# Swaps in a minibinder against a RimI-like acetylase

The target is the ribosomal protein S18 acetylase RimI-like enzyme from Cytophagales.

Target sequence: MNWRIVPYRTEHTESLRLVYQQARQVAFPWIDPVSFRLTDFDAVTREETVLVAVEQATPVGFIAWWPPDNFIHSLFVSPAYIGRGIGKVLLRTCLADIGRPVTLKCKAANQRALQFYYSQGWQFVEQAESPQGAYVLLTYGG

Starting minibinder sequence: MAKSKKFLEYEAIARKRFQEGLEKEMSAGDIEDALEELYKKMLGDGLEENKEDYRKLMAELMRKYRDKYPEGSEFSN

Predicted starting complex, target first:
């Protein structure tokens, strides 16, 4: 295993901006890719707890959560590093630190992510609408 | 330290710009940049004593953005 999970530090920011942009472009092909801005990473992770997957000091994925609500806001892996179990380890590392029950929202069109969460023991709560399409609210440990 | 009338005017402008950003479907980064520009103007008007009040307001607004625009988590194993 060539990668490890570390706390987010400012030297990771440039790489994670790209990871976040590129991962969303791949995951959400129904969304206009120009809408994924590099500074979105900074804006959505501000004040959240962030763990980073690094390979030889290079960030290749991250998970971000909001502890007051036990809410996982973002989990993304660089498209070039898919298929190595990085997302699973990021999620498991977060679940060891976050309170229960945990919730997250997953775009309903992202069937691959939904199947992953169900395989990990997450349970459907509801489907709802948003300006960017339908999402599924999932819960874990509750 | 009570919020001044001048700071309350900045607070109202910030909330209006945030709502306009949502209506224009601006990204999280673009909305936050617009709120930062207003923050800098507030400091230029001598309201440094309100900088923490404004930071809490920005955090409140950007959390509302994240709640309204849930992006979900992408898994890539």
């Amino acid at each position: 295993m060539n990668w490890r999970i570390v706390p987010y530090r400012t030297e990771h920011t440039e790489s994670l901006r790209l990871v976040y942009q590129q991962a969303r472009q791949v995951a959400f092909p129904w969304i206009d890719p120009v809408s994924f801005r590099l500074t979105d990473f900074d804006a959505v992770t501000r004040e959240e707890t962030v763990l980073v997957a690094v390979e030889q000091a290079t960030p290749v994925g991250f998970i971000a959560w909001w502890p007051p609500d036990n809410f996982i806001h973002s989990l993304f892996v660089s498209p070039a590093y898919i298929g190595r179990g990085i997302g699973k380890v990021l999620l498991r590392t977060c679940l060891a630190d976050i309170g229960r029950p945990v919730t997250l929202k997953c775009k309903a069109a992202n069937q691959r992510a939904l199947q992953f969460y169900y395989s990990q023991g997450w349970q459907f709560v509801e489907q709802a609408e948003s300006p960017q399409g339908a999402y599924v609210l999932l819960t874990y440990g509750g | 330290m009570a919020k001044s009338k001048k700071f309350l005017e900045y607070e109202a402008i910030a909330r209006k710009r945030f709502q306009e950003g949502l209506e224009k479907e601006m990204s999280a980064g673009d909305i936050e940049d617009a709120l930062e520009e207003l923050y800098k103007k507030m400091l230029g008007d001598g309201l440094e004593e309100n900088k923490e009040d404004y930071r809490k307001l920005m955090a409140e607004l950007m959390r509302k953005y994240r709640d309204k625009y849930p992006e979900g988590s992408e898994f890539s194993n």

All structures and outcomes described here are computed, not measured, and real binding may differ.

## R63M+S73E

R63M+S73E, in helix 3 and the C-terminal loop of the binder, gives a far poorer predicted binder. In the starting design, binder Arg63 lies against target Trp66, and binder Ser73 fits beside target Leu75 and Tyr117. The mutant cannot be placed reliably on the target, so its contacts are unknown. A larger, charged glutamate may fit badly among those hydrophobic neighbors, but either swap could be responsible. The starting design remains the parent sequence.

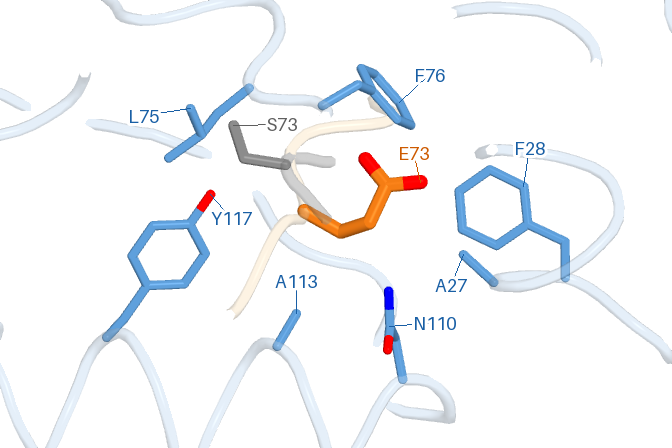
S73E with target Leu75, Phe76 and Tyr117, showing the old side chain in gray, the new one in orange and target residues in blue. These views use one predicted model apiece and draw its polar contacts as dashes; the description keeps to bonds found in a majority of the models.

## E32D

E32D, in helix 2, is computed to be favorable. Like the glutamate it replaces, binder Asp32 touches target Ala43 and forms a salt bridge with target Arg46. That arginine also gains a salt bridge from binder Glu36 and packing from binder Met58 and Ala59. The shorter acid may let it settle between helices 2 and 3 without giving up the charge pair. This mutant becomes the parent sequence.

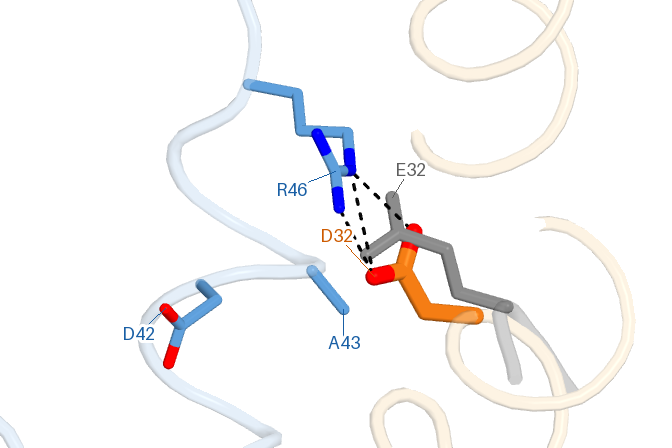
E32D with target Asp42, Ala43 and Arg46.

## M62T+E71F

The M62T+E71F mutant is a poorer predicted binder. In helix 3, binder Met62 rests on target Ala43, whereas threonine only grazes target Arg46. In the loop, binder Glu71 hydrogen-bonds to target Tyr20, pairs with Arg24 and touches Phe28. Phenylalanine cannot make those polar bonds and lies against target Lys107 and Gln132 instead. The Arg46 contacts gained with E32D also disappear, and some new packing elsewhere apparently fails to compensate. The effects of the swaps cannot be separated, and neither is kept.

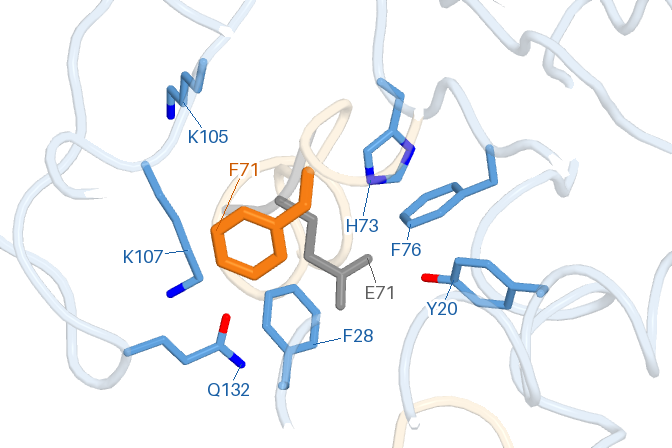
E71F with target Tyr20, Phe28, Lys107 and Gln132.

## E36S+E74Q+F75V

Together, E36S+E74Q+F75V make a better predicted binder. Ser36, in binder helix 2, gives up the salt bridge to target Arg46. In the loop, binder Gln74 keeps the backbone hydrogen bond to target Leu75, adds a hydrogen bond to the Val77 backbone and nestles against Ala23, Ala27 and Phe76. Binder Val75 meets target Leu75, Val77 and Gly87, whereas the phenylalanine leans on Arg112. A neutral amide may suit this largely nonpolar patch better than an acid, though no single swap can be credited. All three enter the parent sequence.

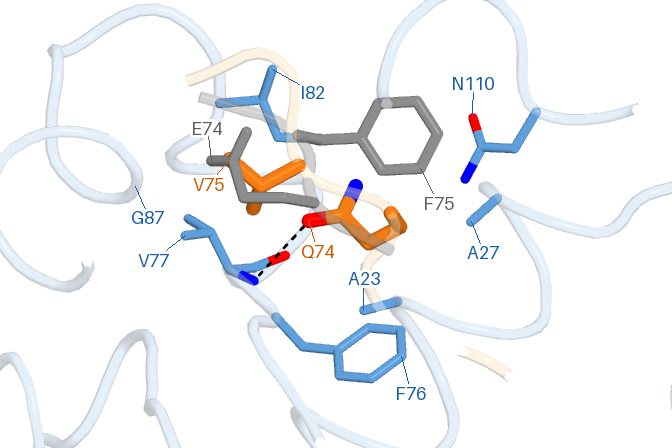
E74Q+F75V with target Ala23, Ala27, Phe76, Val77 and Gly87.

## D32Q+N50H

D32Q+N50H is computed to be unfavorable. Binder Gln32 still touches target Ala43, but its link to target Arg46 changes from a salt bridge to a hydrogen bond. Binder position 50, in helix 3, has no lasting target contact as either residue, and binder Met62 and Glu71 lose packing. The missing charge is a plausible cause, although an indirect effect of His50 cannot be excluded. The parent sequence stays as it is.

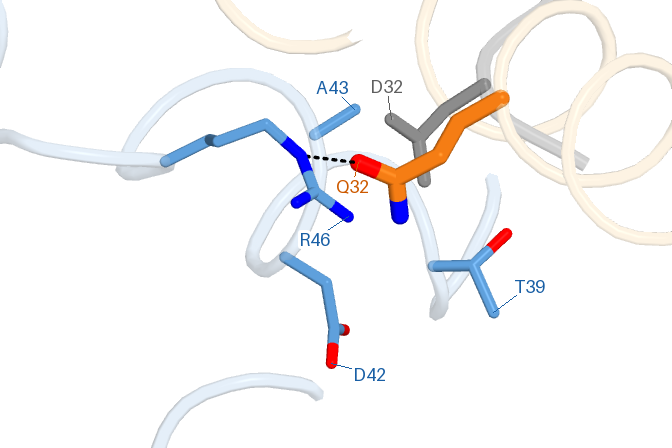
D32Q with target Thr39, Ala43 and Arg46.

## M62F

With M62F, in helix 3, the design is a much poorer predicted binder. Binder Phe62 contacts target Ala43 just as methionine does, while binder Glu71 loses its packing against target Arg24. These small changes do not explain so large a drop, though a rigid ring may fit less easily than a flexible chain. Met62 stays.

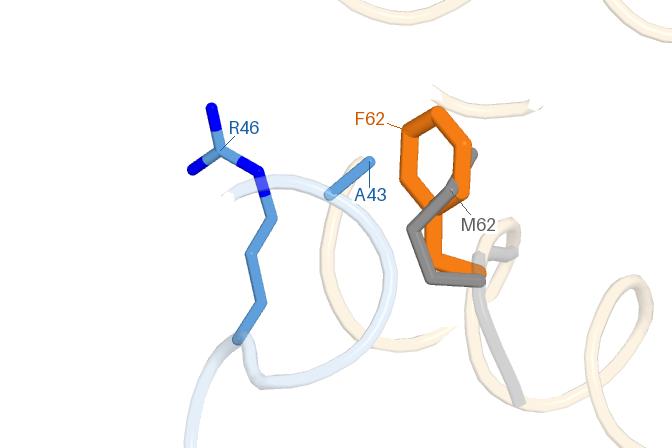
M62F with target Ala43 and Arg46.

## S27N+G29K+D33L

S27N+G29K+D33L, around the start of helix 2, is computed to be strongly unfavorable. In the parent sequence, Ser27 and the backbone of Gly29 hydrogen-bond to target Asp40, while Asp33 just brushes target Thr39. No dependable bound arrangement emerges for the mutant. Bulkier residues may block the close approach to Asp40, but the blame cannot be assigned to one swap. None is carried forward.

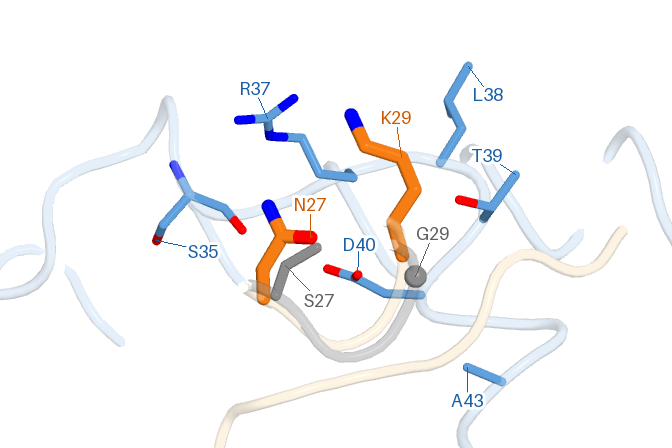
S27N+G29K, overlaid on the pose of the parent sequence, with target Arg37, Thr39 and Asp40.

## D33E

D33E leaves predicted binding about the same. The longer acid on binder helix 2 forms a hydrogen bond with target Thr39, which aspartate hardly reaches. Such a bond may gain little because both partners could otherwise bond to water. The parent sequence keeps Asp33.

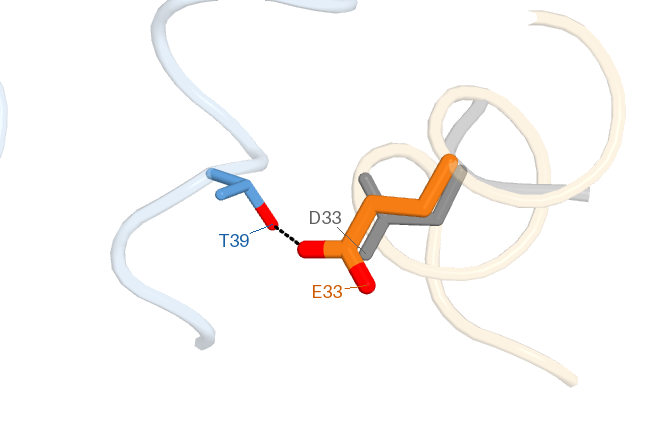
D33E with target Thr39.

## D67Y+Q74L

D67Y+Q74L yields a poorer predicted binder. In helix 3, binder Asp67 scarcely meets target Lys105, whereas tyrosine hydrogen-bonds to target Asp69, touches Phe71 and bonds to Lys105 through its backbone. Binder Leu74 lies against target Val26 and Ala27 but lacks the glutamine residue's hydrogen bonds to the Leu75 and Val77 backbones. Binder Glu71 and Val75 also lose some packing. The losses in the loop may outweigh the gains on the helix, though neither swap is tested alone. Both are dropped.

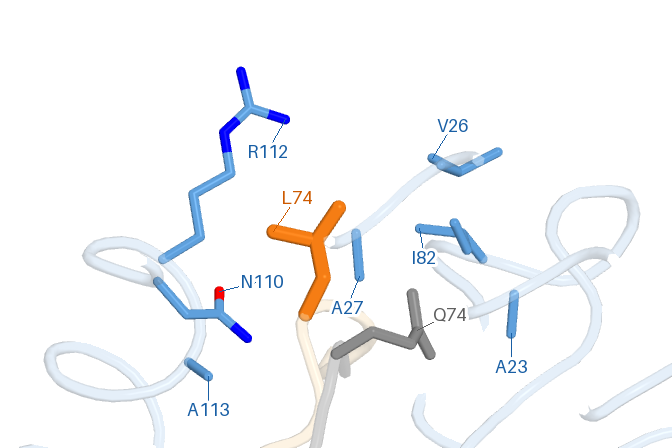
Q74L with target Ala23, Val26 and Ala27.

## M62W

The M62W swap is computed to be highly unfavorable. Binder Met62 sits against target Ala43, but with tryptophan the complex is too uncertain for contacts to be read. Together with the phenylalanine result, this suggests that helix 3 has little room for an aromatic ring here. The parent sequence is unchanged.

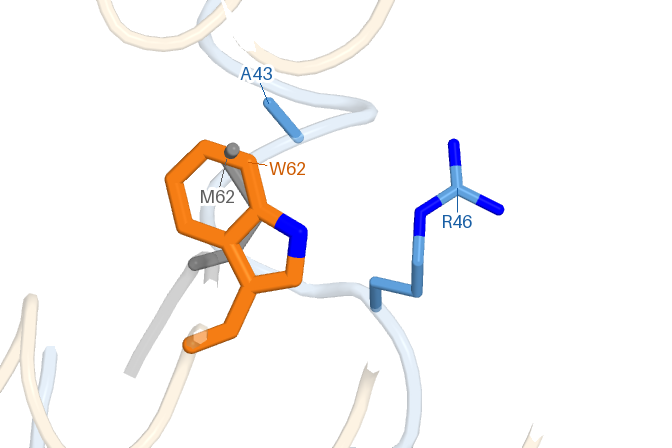
M62W with target Ala43 and Arg46.

## N77Q

N77Q, at the binder's C-terminus, is computed to be roughly neutral. Binder Asn77 makes backbone hydrogen bonds with target Gly83 and Arg84, whereas Gln77 rests against target Phe116. The chain end seems able to trade one contact for another at little cost. Asn77 is retained.

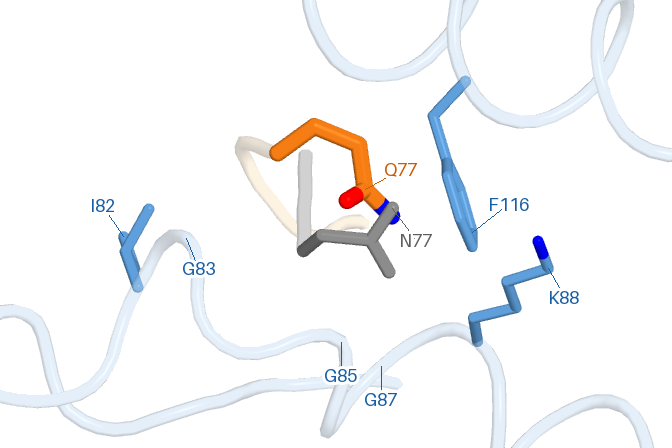
N77Q with target Gly83, Gly85 and Phe116.

## G46S+L47V

The G46S+L47V mutant is a better predicted binder. Both positions lie in binder helix 3, and neither has a persistent target contact before or after, so contacts do not explain the gain. Replacing a flexible glycine might steady the binder's fold, but this is conjecture, and the valine could matter as much. Both swaps join the parent sequence.

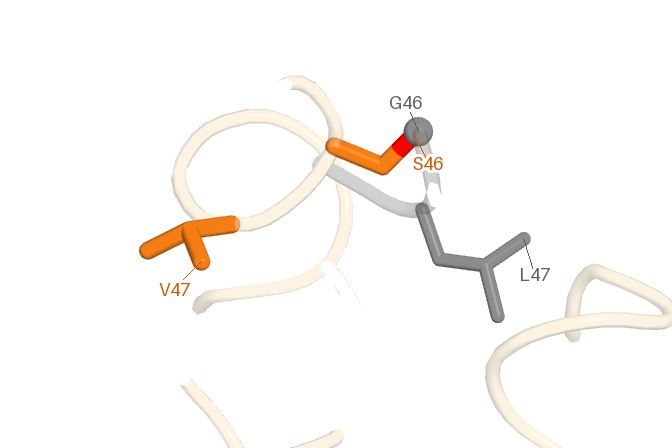
G46S+L47V, with no target residue near enough to be drawn.

## M62V

M62V produces a far poorer predicted binder. Methionine lies against target Ala43, while binder Val62 only skims Ala43 and Arg46. Binder Arg66 also loses its packing on target Val44, as does binder Glu71 on target Arg24. Since a short, branched residue fares badly just as the rings do, the site probably needs both reach and flexibility. Met62 remains.

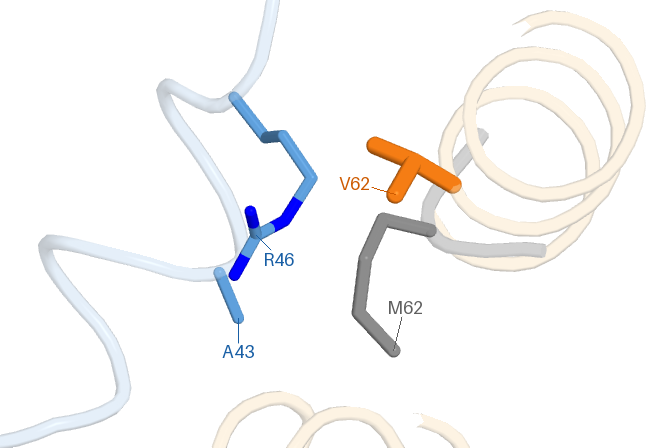
M62V with target Ala43 and Arg46.

## R63Y+E71V

The pair R63Y+E71V is computed to be unfavorable. Binder Tyr63 keeps the arginine's contact with target Trp66 and adds Phe71 and a hydrogen bond to Asp69. Binder Val71 touches only target Lys105, giving up the glutamate's bonds to Tyr20 and Arg24 and its packing on Phe28 and Phe76. Binder Tyr69 also leaves target Pro131 and Gln132. As with E71F, losing the acid's polar partners is a likely cost, but in both cases a second swap clouds the reading. The parent sequence stands.

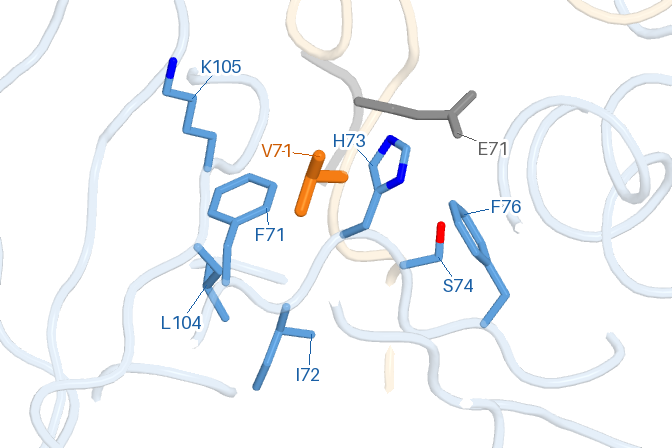
E71V with target His73, Phe76 and Lys105.

## V75W

V75W makes neither a better nor a poorer predicted binder. In the current parent sequence, Val75 touches target Leu75 and Phe116. Tryptophan lies against target Arg112 instead, and binder Asn77 gains a backbone hydrogen bond to target Gly83. The loop apparently accommodates a large ring by placing it on another surface. The swap is not kept.

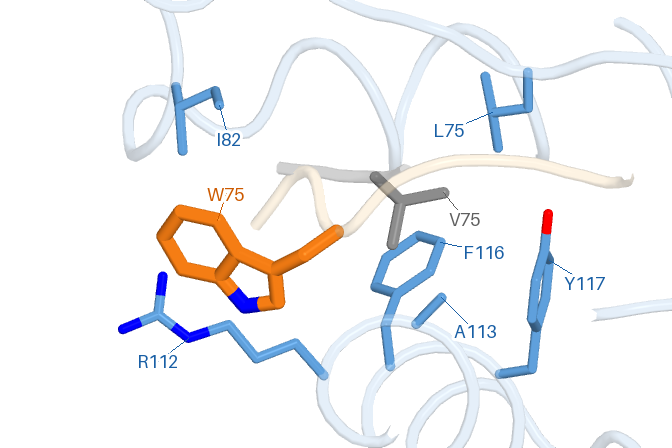
V75W with target Leu75, Arg112 and Phe116.

## S76L

For S76L, predicted binding is essentially unchanged. Binder Ser76 hydrogen-bonds to the backbone of target Gly87, whereas leucine settles against target Leu75, Gly87 and Phe116. Binder Asn77 adds a hydrogen bond to the target Gly85 backbone. The new contacts may simply offset the lost one, and Ser76 stays.

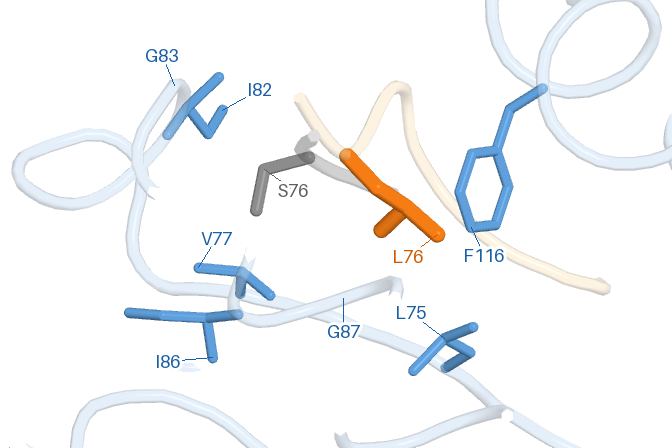
S76L with target Leu75, Gly87 and Phe116.

## V75A

V75A is computed to make little difference. Binder Ala75 keeps valine's contacts with target Leu75 and Phe116, and binder Asn77 gains a backbone hydrogen bond to target Gly83. With both alanine and tryptophan tolerated, size seems to matter little at this loop position. The parent sequence retains Val75.

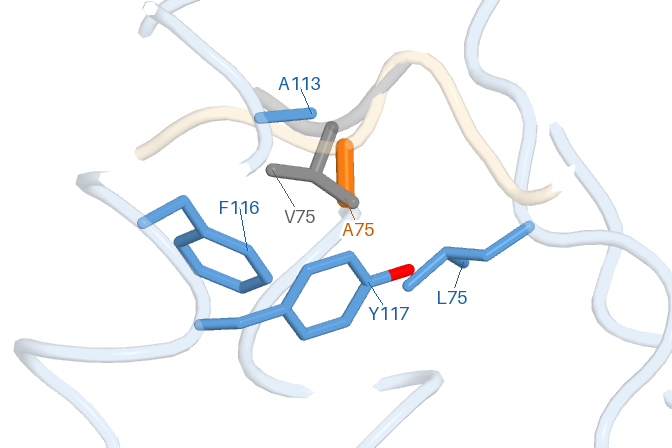
V75A with target Leu75, Ala113 and Phe116.

## M62Y+Y69S+G72S

The M62Y+Y69S+G72S mutant is a much poorer predicted binder. In the parent sequence, Met62 meets target Ala43, Tyr69 lies on target Pro131 and Gln132, and Gly72 shares a backbone hydrogen bond with target Lys105. The mutant has no trustworthy placement on the target. Given the other aromatic swaps at position 62, tyrosine there could be enough to explain this, but losing the Tyr69 ring or the backbone freedom of Gly72 may contribute. All three swaps are discarded.

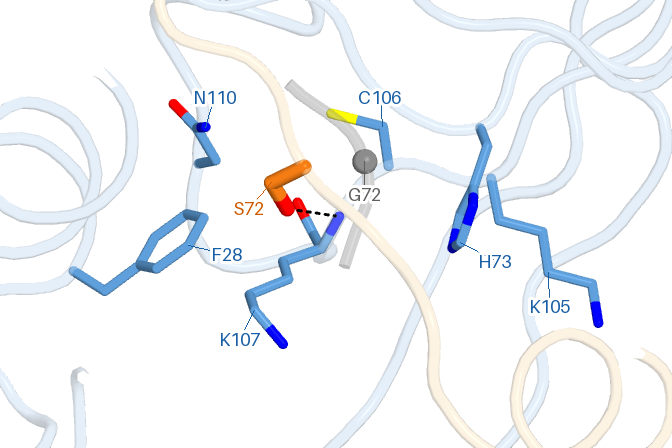
G72S with target Lys105, Cys106 and Lys107.

## The resulting design

The best design carries E32D+E36S+G46S+L47V+E74Q+F75V. It is a far better predicted binder than the starting design, and its interface is modelled with confidence.

Final sequence: MAKSKKFLEYEAIARKRFQEGLEKEMSAGDIDDALSELYKKMLGDSVEENKEDYRKLMAELMRKYRDKYPEGSQVSN

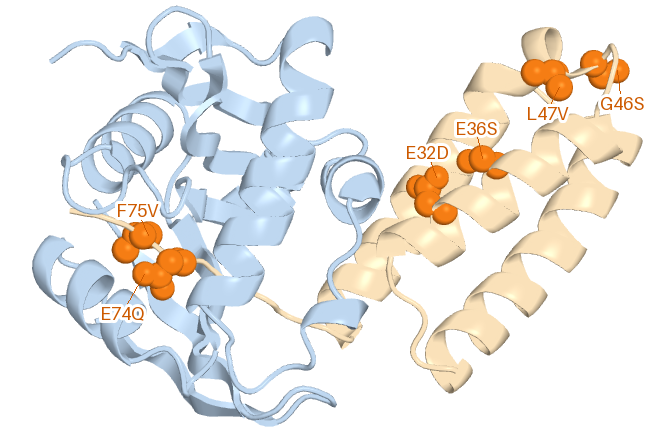
The whole final complex, with the target in pale blue, the binder in pale orange and side chains that differ from the start as orange spheres.

## What this target wants from a binder

On the binder's helices, the predictions favor a short acid at position 32, facing target Arg46, and a slender, flexible methionine at 62, against target Ala43. Single swaps support both. Combined swaps suggest keeping Ser27 and Gly29 small beside target Asp40. Binder Asp30, Arg55 and Arg66 form modelled salt bridges with target Arg37, Glu47 and Glu48 respectively, although no mutant tests them.

In the binder's C-terminal loop, the predictions favor glutamate at 71 for target Tyr20 and Arg24, and glutamine at 74 beside target Ala27, Leu75 and Phe76. They also lean toward keeping the aromatic Tyr69 and the small Gly72 and Ser73. All of these preferences rest on combined swaps. Binder positions 33 and 75 to 77 tolerate the single swaps tried, while Ser46 and Val47 help as a pair without steady target contact.

The predictions argue against aromatic or short, branched residues at binder position 62. Less certainly, they argue against removing the charge at 32, placing hydrophobic residues at 71 or 74, and adding bulk at 27, 29 or 73. An extra contact does not by itself make a better predicted binder, especially when existing polar bonds are lost along the way.